# A nanobody against a Bacteroidota TetR-family regulator

The target was a TetR-family transcriptional regulator from Bacteroidota, or possibly one domain of it. The site lay on two helical stretches and the loop following the first. All structures and binding effects described here were computed, and none was measured.

Target sequence: MARAKSFEQSEILVKAMELFWRKGYHATSVQDLVGHLGINRASLYHAFNGKEDLFFQAFDNYRKINKSVIMEALYSQPNTKDGIRNLFEAALKERQDRKGCFSVNLTAALMPGDERLQEALRDNQKAFEKIFFDYLKSGEVMGEFPRGKDLRAIASLLYTLYNGVQVISKIETAPSRQLAAVEQVLEFLEVE

Starting nanobody: EVQLLESGGGEVQPGGSLRLSCAASGFTSGILRESWYRQAPGKQREWVSVILDSGRTYYAESVKGRFTISRDNAKNTLYLQMSSLRAEDTAVYYCAKLVFPGGEWYAYWGQGTLVTVKP

Folding the sequences together gives this model.
């Protein structure tokens, strides 16, 4: 009988992602992972090279899934303003476990000395801001709103607001004020 | 000079199907994003579908499950397969190509092809 249990690495990555999402990087022990994943310590190190490398593989998996969700929210709408509104509405939608956004939670909990994590989060921020910029730029070029805005700055504003909304959604019971804030950014796009 | 020419529009009964084509000619460079838009009488132009440079496709909610965007790179042609057509799909359909050569975005538009779904 094989000593290491046969497993699908993609399934293990999803389980690890879920645990790191709830507990955070530092609060998740190797013992927590062993228990949650249903594999022993030797298998964890053999398959994933330990907690740190498992975490970054899980984070990369999260980024792929999250990008797909964001792109679907934006591009499922007939215009740029509706797409941005839809993304923020989804972020403010009632969440049963109130676990927030994985990358936002990790950013808020970042500790001194977490240089690899800081770099991964910065890379994720730039990728997310690029998604916003490209989406805004395509709307501008297609004539959906006046030219001349600093779309890089607005993309950064939307990312900052998205982080704020994801944090607030953990405690928010009436999202209308946060949606009103999003509407102010969208109305700014219309100003000549 | 880059030009986009749509074809395949026409009249169809509700529930029918049409395939739109958008042939591109001329040289383009940079990042390519290819889209279908439509404009119904009295309405603003709206986005319908996109195929990104990654090959990923996305659809407006109103057409999801009924329309399929695809590209034949060898022919430099973009397609929109439309099925289960409804009266509200009546519009002029436009293809658009976004390029990013050297740090500037450009949009190229076709002239449009009319799709009419009879009531």
């Amino acid at each position: 009988m094989a000593r290491a249990k046969s497993f699908e690495q993609s399934e293990i990555l999803v389980k690890a992602m879920e645990l790191f999402w709830r507990k955070g990087y530092h609060a998740t022990s190797v013992q927590d992972l062993v228990g949650h994943l249903g594999i022993n310590r030797a298998s964890l190190y053999h398959a994933f090279n330990g907690k740190e490398d498992l975490f970054f593989q899980a984070f990369d998996n999260y980024r792929k899934i999250n990008k797909s969700v964001i792109m679907e929210a934006l591009y499922s709408q007939p215009n740029t303003k509706d797409g941005i509104r839809n993304l923020f509405e989804a972020a403010l939608k009632e969440r049963q476990d109130r676990k927030g956004c994985f990358s936002v939670n990790l950013t808020a909990a970042l500790m001194p000395g977490d240089e690899r994590l800081q770099e991964a989060l910065r890379d994720n921020q730039k990728a997310f801001e690029k998604i916003f910029f490209d989406y805004l730029k395509s709307g501008e070029v297609m004539g959906e709103f006046p030219r001349g805005k600093d779309l890089r700055a607005i993309a950064s504003l939307l990312y900052t607001l998205y982080n704020g909304v994801q944090v607030i959604s953990k405690i928010e019971t009436a999202p209308s004020r946060q949606l009103a804030a999003v509407e102010q950014v969208l109305e700014f796009l219309e100003v000549e | 000079e880059v030009q986009l020419l749509e074809s395949g529009g026409g009249e169809v009964q509700p529930g029918g199907s049409l395939r739109l084509s958008c042939a591109a000619s001329g040289f383009t460079s940079g990042i390519l994003r290819e889209s279908w838009y439509r404009q119904a009488p009295g309405k603003q132009r709206e986005w319908v579908s996109v195929i990104l440079d990654s090959g990923r496709t996305y659809y407006a909610e109103s057409v999801k499950g009924r329309f399929t965007i695809s590209r034949d790179n060898a022919k430099n042609t973009l397609y929109l397969q439309m099925s289960s057509l409804r009266a509200e799909d009546t519009a002029v359909y436009y293809c658009a190509k976004l390029v990013f050569p050297g740090g500037e975005w450009y949009a190229y538009w076709g002239q449009g092809t009319l799709v009419t779904v009879k009531p």

Residues are numbered sequentially along each chain, without an antibody numbering scheme. One side of the target's site ran from Ser68 to Pro78, the other from Asp134 to Met142.

## CDR3 and CDR2 on the two helices

The first variant put methionine in place of both Leu98 and Ala107 in the binder's CDR3. Leu98 had rested against the target's Ser138, Val141 and Met142, and Ala107 against Met142. The variant ranked far worse than the starting design. No reliable pose emerged. The longer side chains may have crowded the helix, though neither swap could be blamed individually.

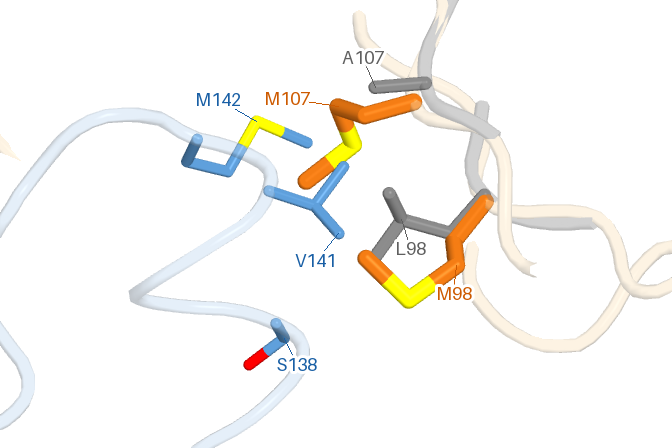
Methionine in place of Leu98 and Ala107, overlaid on the earlier pose near target Ser138, Val141 and Met142, with old side chains gray, new ones orange and target residues blue. Only one of the repeated predictions is pictured each time, with dashes for its possible hydrogen bonds; a bond that most other predictions lack is treated as absent in the text.

Next came alanine in place of Tyr58, a CDR2 residue that lay against the target's Met71, Glu72 and Tyr75. This was a poorer predicted binder than the start. It could not be placed with confidence, probably because a methyl group could not cover the surface that the ring had.

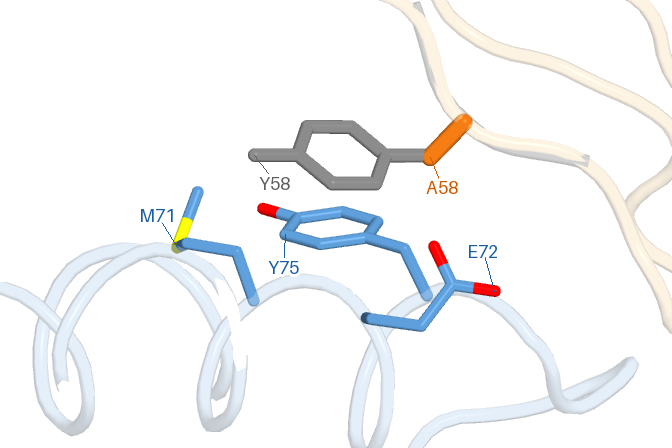
Alanine in place of Tyr58, overlaid on the earlier pose beside target Met71, Glu72 and Tyr75.

Tyrosine in place of the binder's Ala107 changed one of the contacts with target Met142. By the score, it was far inferior to the start. The pose was uncertain, and together with the earlier methionine swap this suggested little room at position 107.

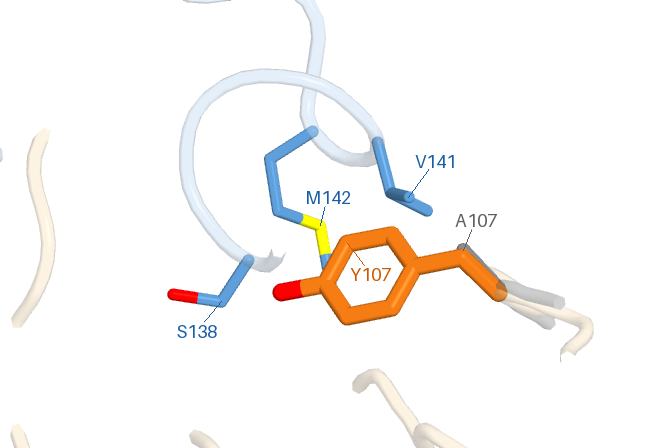
Tyrosine in place of Ala107, overlaid on the earlier pose beside target Ser138, Val141 and Met142.

## CDR1 and CDR2 around target Tyr75

Glutamate went in place of Leu52 in CDR2, which had only grazed the target's Met71. The variant ranked worse than the start and had no dependable pose. Losing so slight a contact explained little, but a charge may have been costly to bury near this largely nonpolar patch.

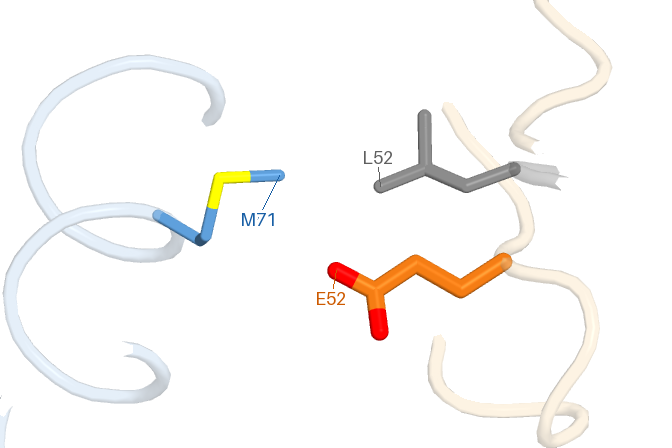
Glutamate in place of Leu52, near target Met71.

In CDR1, phenylalanine was tried in place of Arg33, which had hydrogen-bonded to the target's Tyr75. The result was a poorer predicted binder, and the start remained the best design so far. The binding geometry was unresolved. Phenylalanine has no polar group, so the missing hydrogen bond was one possible cause.

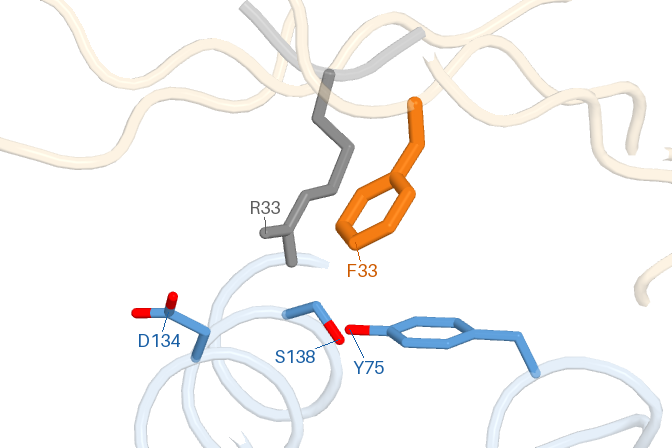
Phenylalanine in place of Arg33, with target Tyr75, Asp134 and Ser138.

Another variant carried arginine in place of the binder's Tyr58, the ring lying on target Met71, Glu72 and Tyr75. It ranked far worse than the start. No convincing pose was found: although Glu72 offered an opposite charge, a flexible cation apparently could not stand in for the ring.

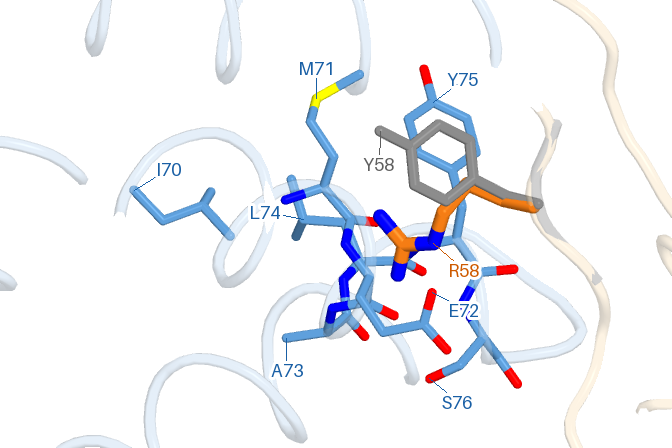
Arginine in place of Tyr58, overlaid on the earlier pose along target Ile70 to Ser76.

Phenylalanine in place of Tyr58 removed just the hydroxyl from that same ring. This variant was superior by the score and became the best design so far. The nanobody shifted, bringing Phe58 against target Pro78. The binder's Leu32 now met target Tyr75, while its Arg33 exchanged the bond to Tyr75 for one to the backbone of Gln77 and a contact with Asn79. Framework Trp47 left target Tyr75 and Ser76. The three swaps at position 58 suggested that the ring mattered and that shedding the hydroxyl allowed a different seating.

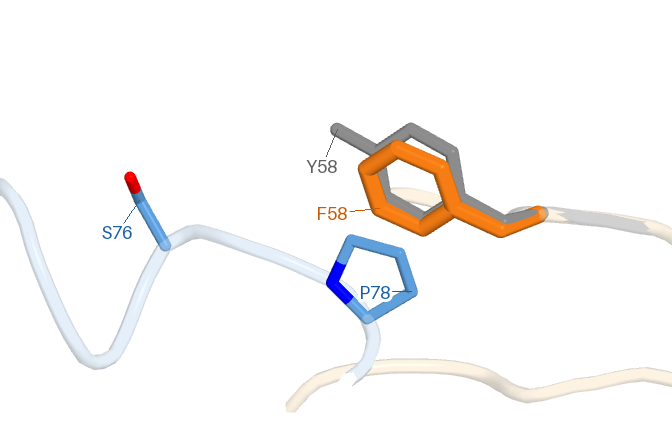
Phenylalanine in place of Tyr58 near target Ser76 and Pro78, with the old binder overlaid on the new pose.

The Phe58 design then received tyrosine in place of Arg33 and phenylalanine in place of Arg56. Besides its contacts with target Gln77 and Asn79, Arg33 had a hydrogen bond to Tyr135 and a salt bridge to Glu144. Arg56 only brushed target Ser76 and Gln77. The pair ranked about level with the best design so far and was not kept. In a shifted pose, Tyr33 lay on target Tyr75 and Ser138, and Phe56 scarcely reached Ser68. The binder's Trp47 gained contacts with target Ser76 through Pro78 while its Leu32, Val50 and Leu52 lost contacts, so gains and losses may have cancelled.

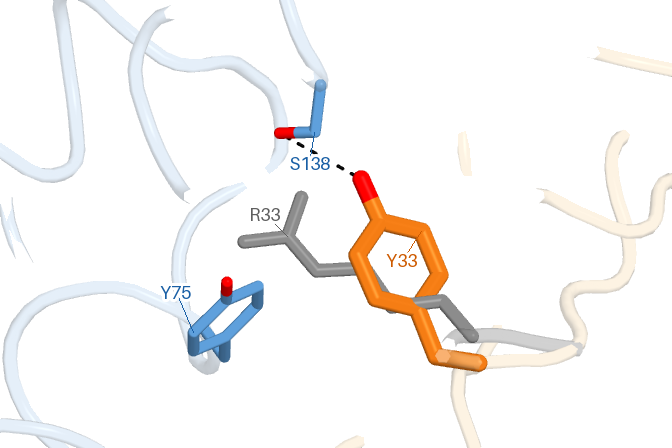
Tyrosine in place of Arg33 near target Tyr75 and Ser138, with the old binder overlaid on the new pose.

Valine in place of the binder's Leu52 shortened a side chain that now leaned on target Ser76. The variant was inferior to the Phe58 design by the score. Valine still touched Ser76, so the contacts did not explain the drop.

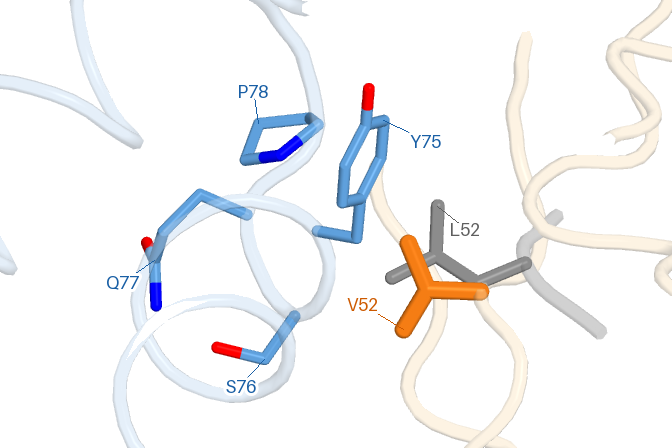
Valine in place of Leu52, beside target Tyr75 to Pro78.

## CDR3 along the Asp134–Met142 helix

Methionine went in place of Trp105 in CDR3. The tryptophan had spread over the target's Tyr75, Asp134, Lys137, Ser138 and Val141 and hydrogen-bonded to the Asp134 backbone. The variant was a better predicted binder, and the swap was carried forward. Met105 retained contact with Asp134, Lys137 and Ser138, and the binder's Phe100 reached Asp134. Meanwhile, its Arg33 lost the salt bridge to target Glu144 and its Ala107 left Met142. A slim, flexible chain may have fitted the helix more easily than the rigid indole.

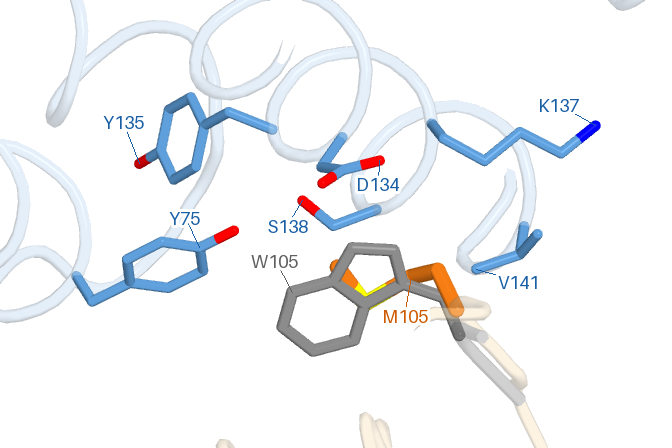
Methionine in place of Trp105, with target Tyr75, Asp134, Lys137, Ser138 and Val141.

Isoleucine in place of the binder's Leu98 moved the branch point of a side chain resting on target Ser138 and Met142. It ranked far worse than the Met105 design. Both contacts persisted, and only that between binder Arg33 and target Pro78 disappeared, which hardly accounted for so large a fall.

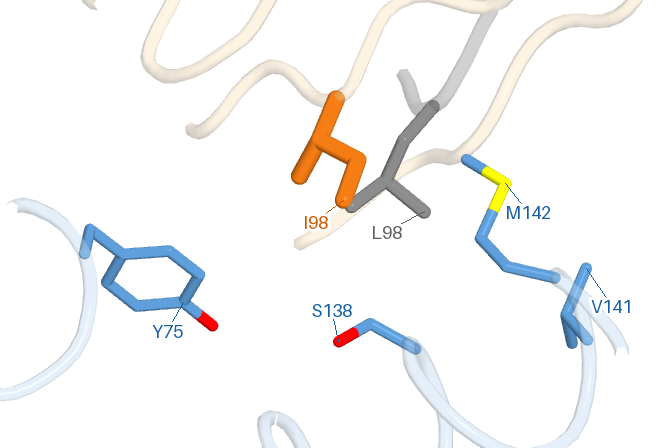
Isoleucine in place of Leu98, with target Tyr75, Ser138, Val141 and Met142.

Valine was then tried in place of Leu98, facing the same target Ser138 and Met142. This variant ranked better and became the best design so far. Valine held both contacts as the pose moved. The binder's Arg33 left target Gln77 and Pro78 to lie on Tyr75 and hydrogen-bond to Ser138, while its Trp47 regained Ser76 and its Leu32 drew away from Tyr75. Valine and isoleucine branch at the same carbon, so valine's smaller size was the likelier reason that the nanobody could resettle.

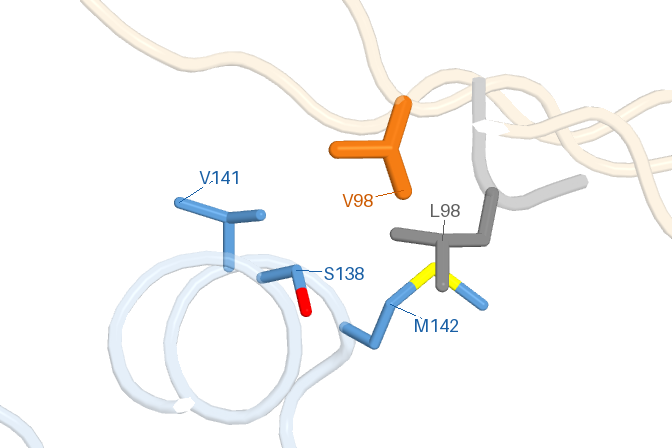
Valine in place of Leu98, facing target Ser138, Val141 and Met142.

## CDR1 between the helices

Glutamine went in place of the binder's Leu32, by then only skimming target Tyr75, Asp134 and Ser138. The variant was a poorer predicted binder than the Val98 design. Gln32 hydrogen-bonded to Tyr75 and binder Val98 reached target Val141, but the binder's Arg33 lost its bond to Ser138 and its Met105 left Asp134. The new bond may not have repaid those losses and the cost of stripping water from an amide.

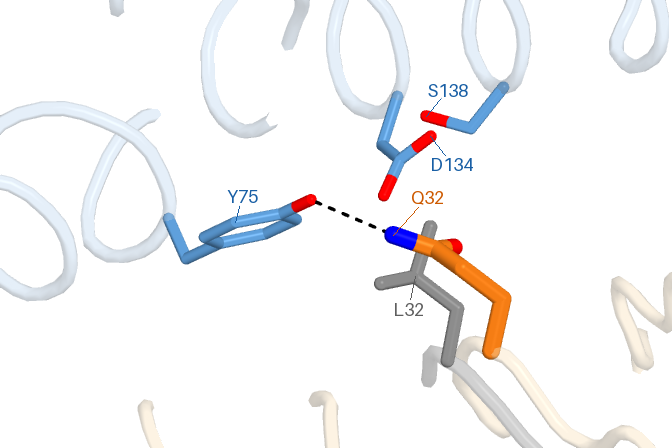
Glutamine in place of Leu32, with target Tyr75, Asp134 and Ser138.

The next variant combined tyrosine in place of Arg33 with aspartate in place of Ser54. The binder's Arg33 had engaged target Tyr75 and Ser138, whereas Ser54 in CDR2 had no lasting contact. The pair was superior by the score, and both swaps were kept. Tyr33 settled against Tyr75 and Ser138, Asp54 found no stable partner, and binder Arg56 lost a salt bridge to target Glu72. Aromatic packing was a plausible benefit, but neither swap was tested alone, and Tyr33 had brought no net gain earlier, alongside Phe56 in a different design.

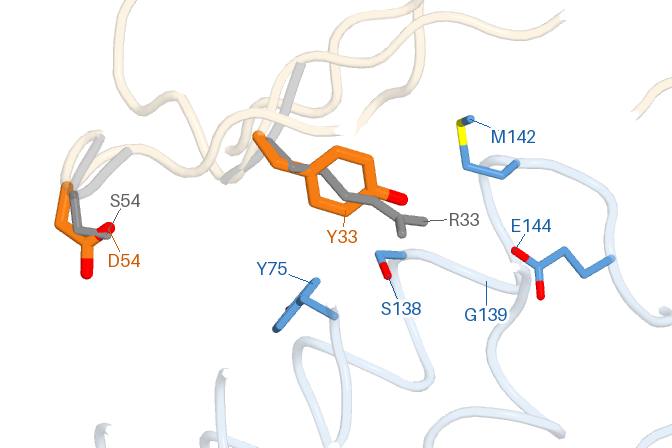
Tyrosine in place of Arg33 and aspartate in place of Ser54, with target Tyr75, Ser138, Met142 and Glu144.

## The edges near target Ser68 and Asp134

Threonine was put in place of the binder's Arg56, which hydrogen-bonded to the side chain and backbone of target Ser68 and lay against Met71. The ranking was essentially unchanged, and the swap was not adopted. Thr56 made no persistent contact, suggesting that the arginine's bonds added little, perhaps because water could replace them.

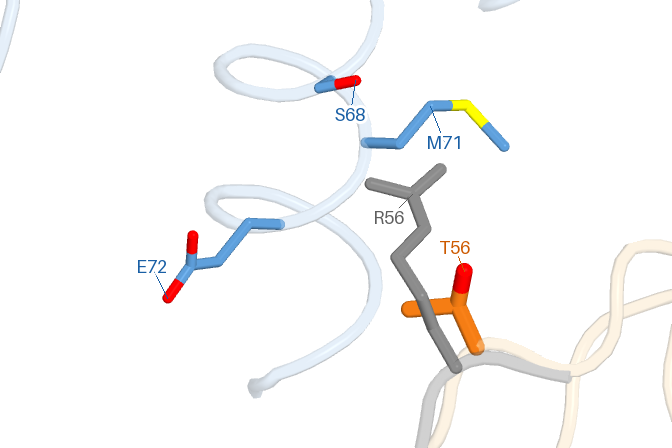
Threonine in place of Arg56, near target Ser68, Met71 and Glu72.

Lysine in place of that same Arg56 was paired with phenylalanine in place of Tyr106, a CDR3 residue that grazed target Val141. By the score, this roughly tied with the best design so far, which was retained. Lys56 kept a hydrogen bond to target Ser68 and Phe106 stayed at the fringe of Val141, consistent with minor roles for both positions.

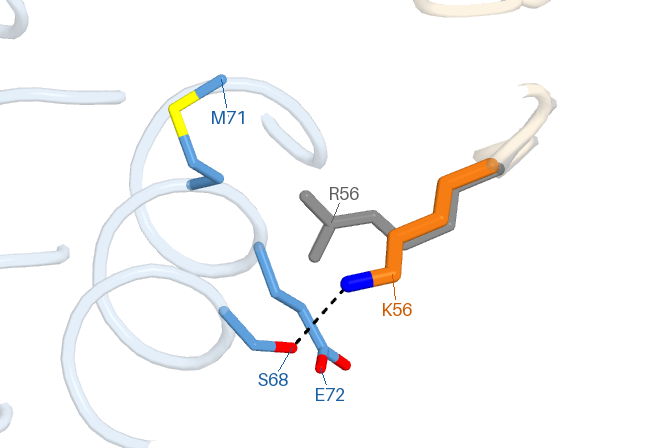
Lysine in place of Arg56, near target Ser68, Met71 and Glu72.

Isoleucine in place of Phe100 came with aspartate in place of Gly102. Neither CDR3 residue was in steady contact with the target at this stage. The variant was a comparable predicted binder and was not carried forward. Ile100 just brushed target Asp134 and Asp102 remained unengaged, which probably explained the indifference.

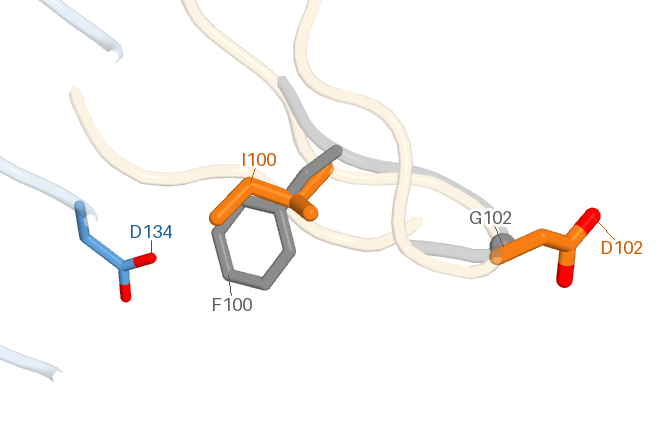
Isoleucine in place of Phe100 and aspartate in place of Gly102, near target Asp134.

## The whole interface

The best design overall carried Tyr33, Asp54, Phe58, Val98 and Met105. It ranked far better than the start, and its interface was predicted with confidence.

Final nanobody: EVQLLESGGGEVQPGGSLRLSCAASGFTSGILYESWYRQAPGKQREWVSVILDDGRTFYAESVKGRFTISRDNAKNTLYLQMSSLRAEDTAVYYCAKVVFPGGEMYAYWGQGTLVTVKP

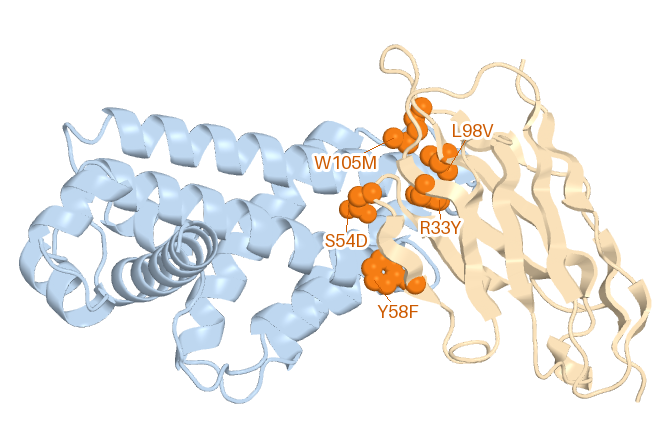
The final complex, with the target pale blue, the binder pale orange and side chains that differ from the start as orange spheres.

The predictions favored aromatic and nonpolar packing around the target's Tyr75. The binder's Phe58 ended up across Glu72, Tyr75 and Ser76, its Leu52 touched Tyr75, and its Tyr33 spanned Tyr75 and Ser138. Framework Trp47 covered target Ser76 through Pro78.

On the other helix, they favored compact nonpolar side chains. The binder's Ala96, Val98 and Ala107 surrounded target Met142 together with framework Tyr37 and Trp109, while flexible Met105 followed the target from Asp134 to Val141. Binder positions 56, 100, 102 and 106 tolerated the swaps tried.

The predictions argued against bulk at binder position 107, isoleucine at 98 and loss of the ring at 58, as well as glutamate or valine at 52, glutamine at 32 and, in the starting design, phenylalanine at 33. Overall, close fit around target Tyr75 and Met142 appeared to matter more to predicted binding than extra hydrogen bonds or salt bridges.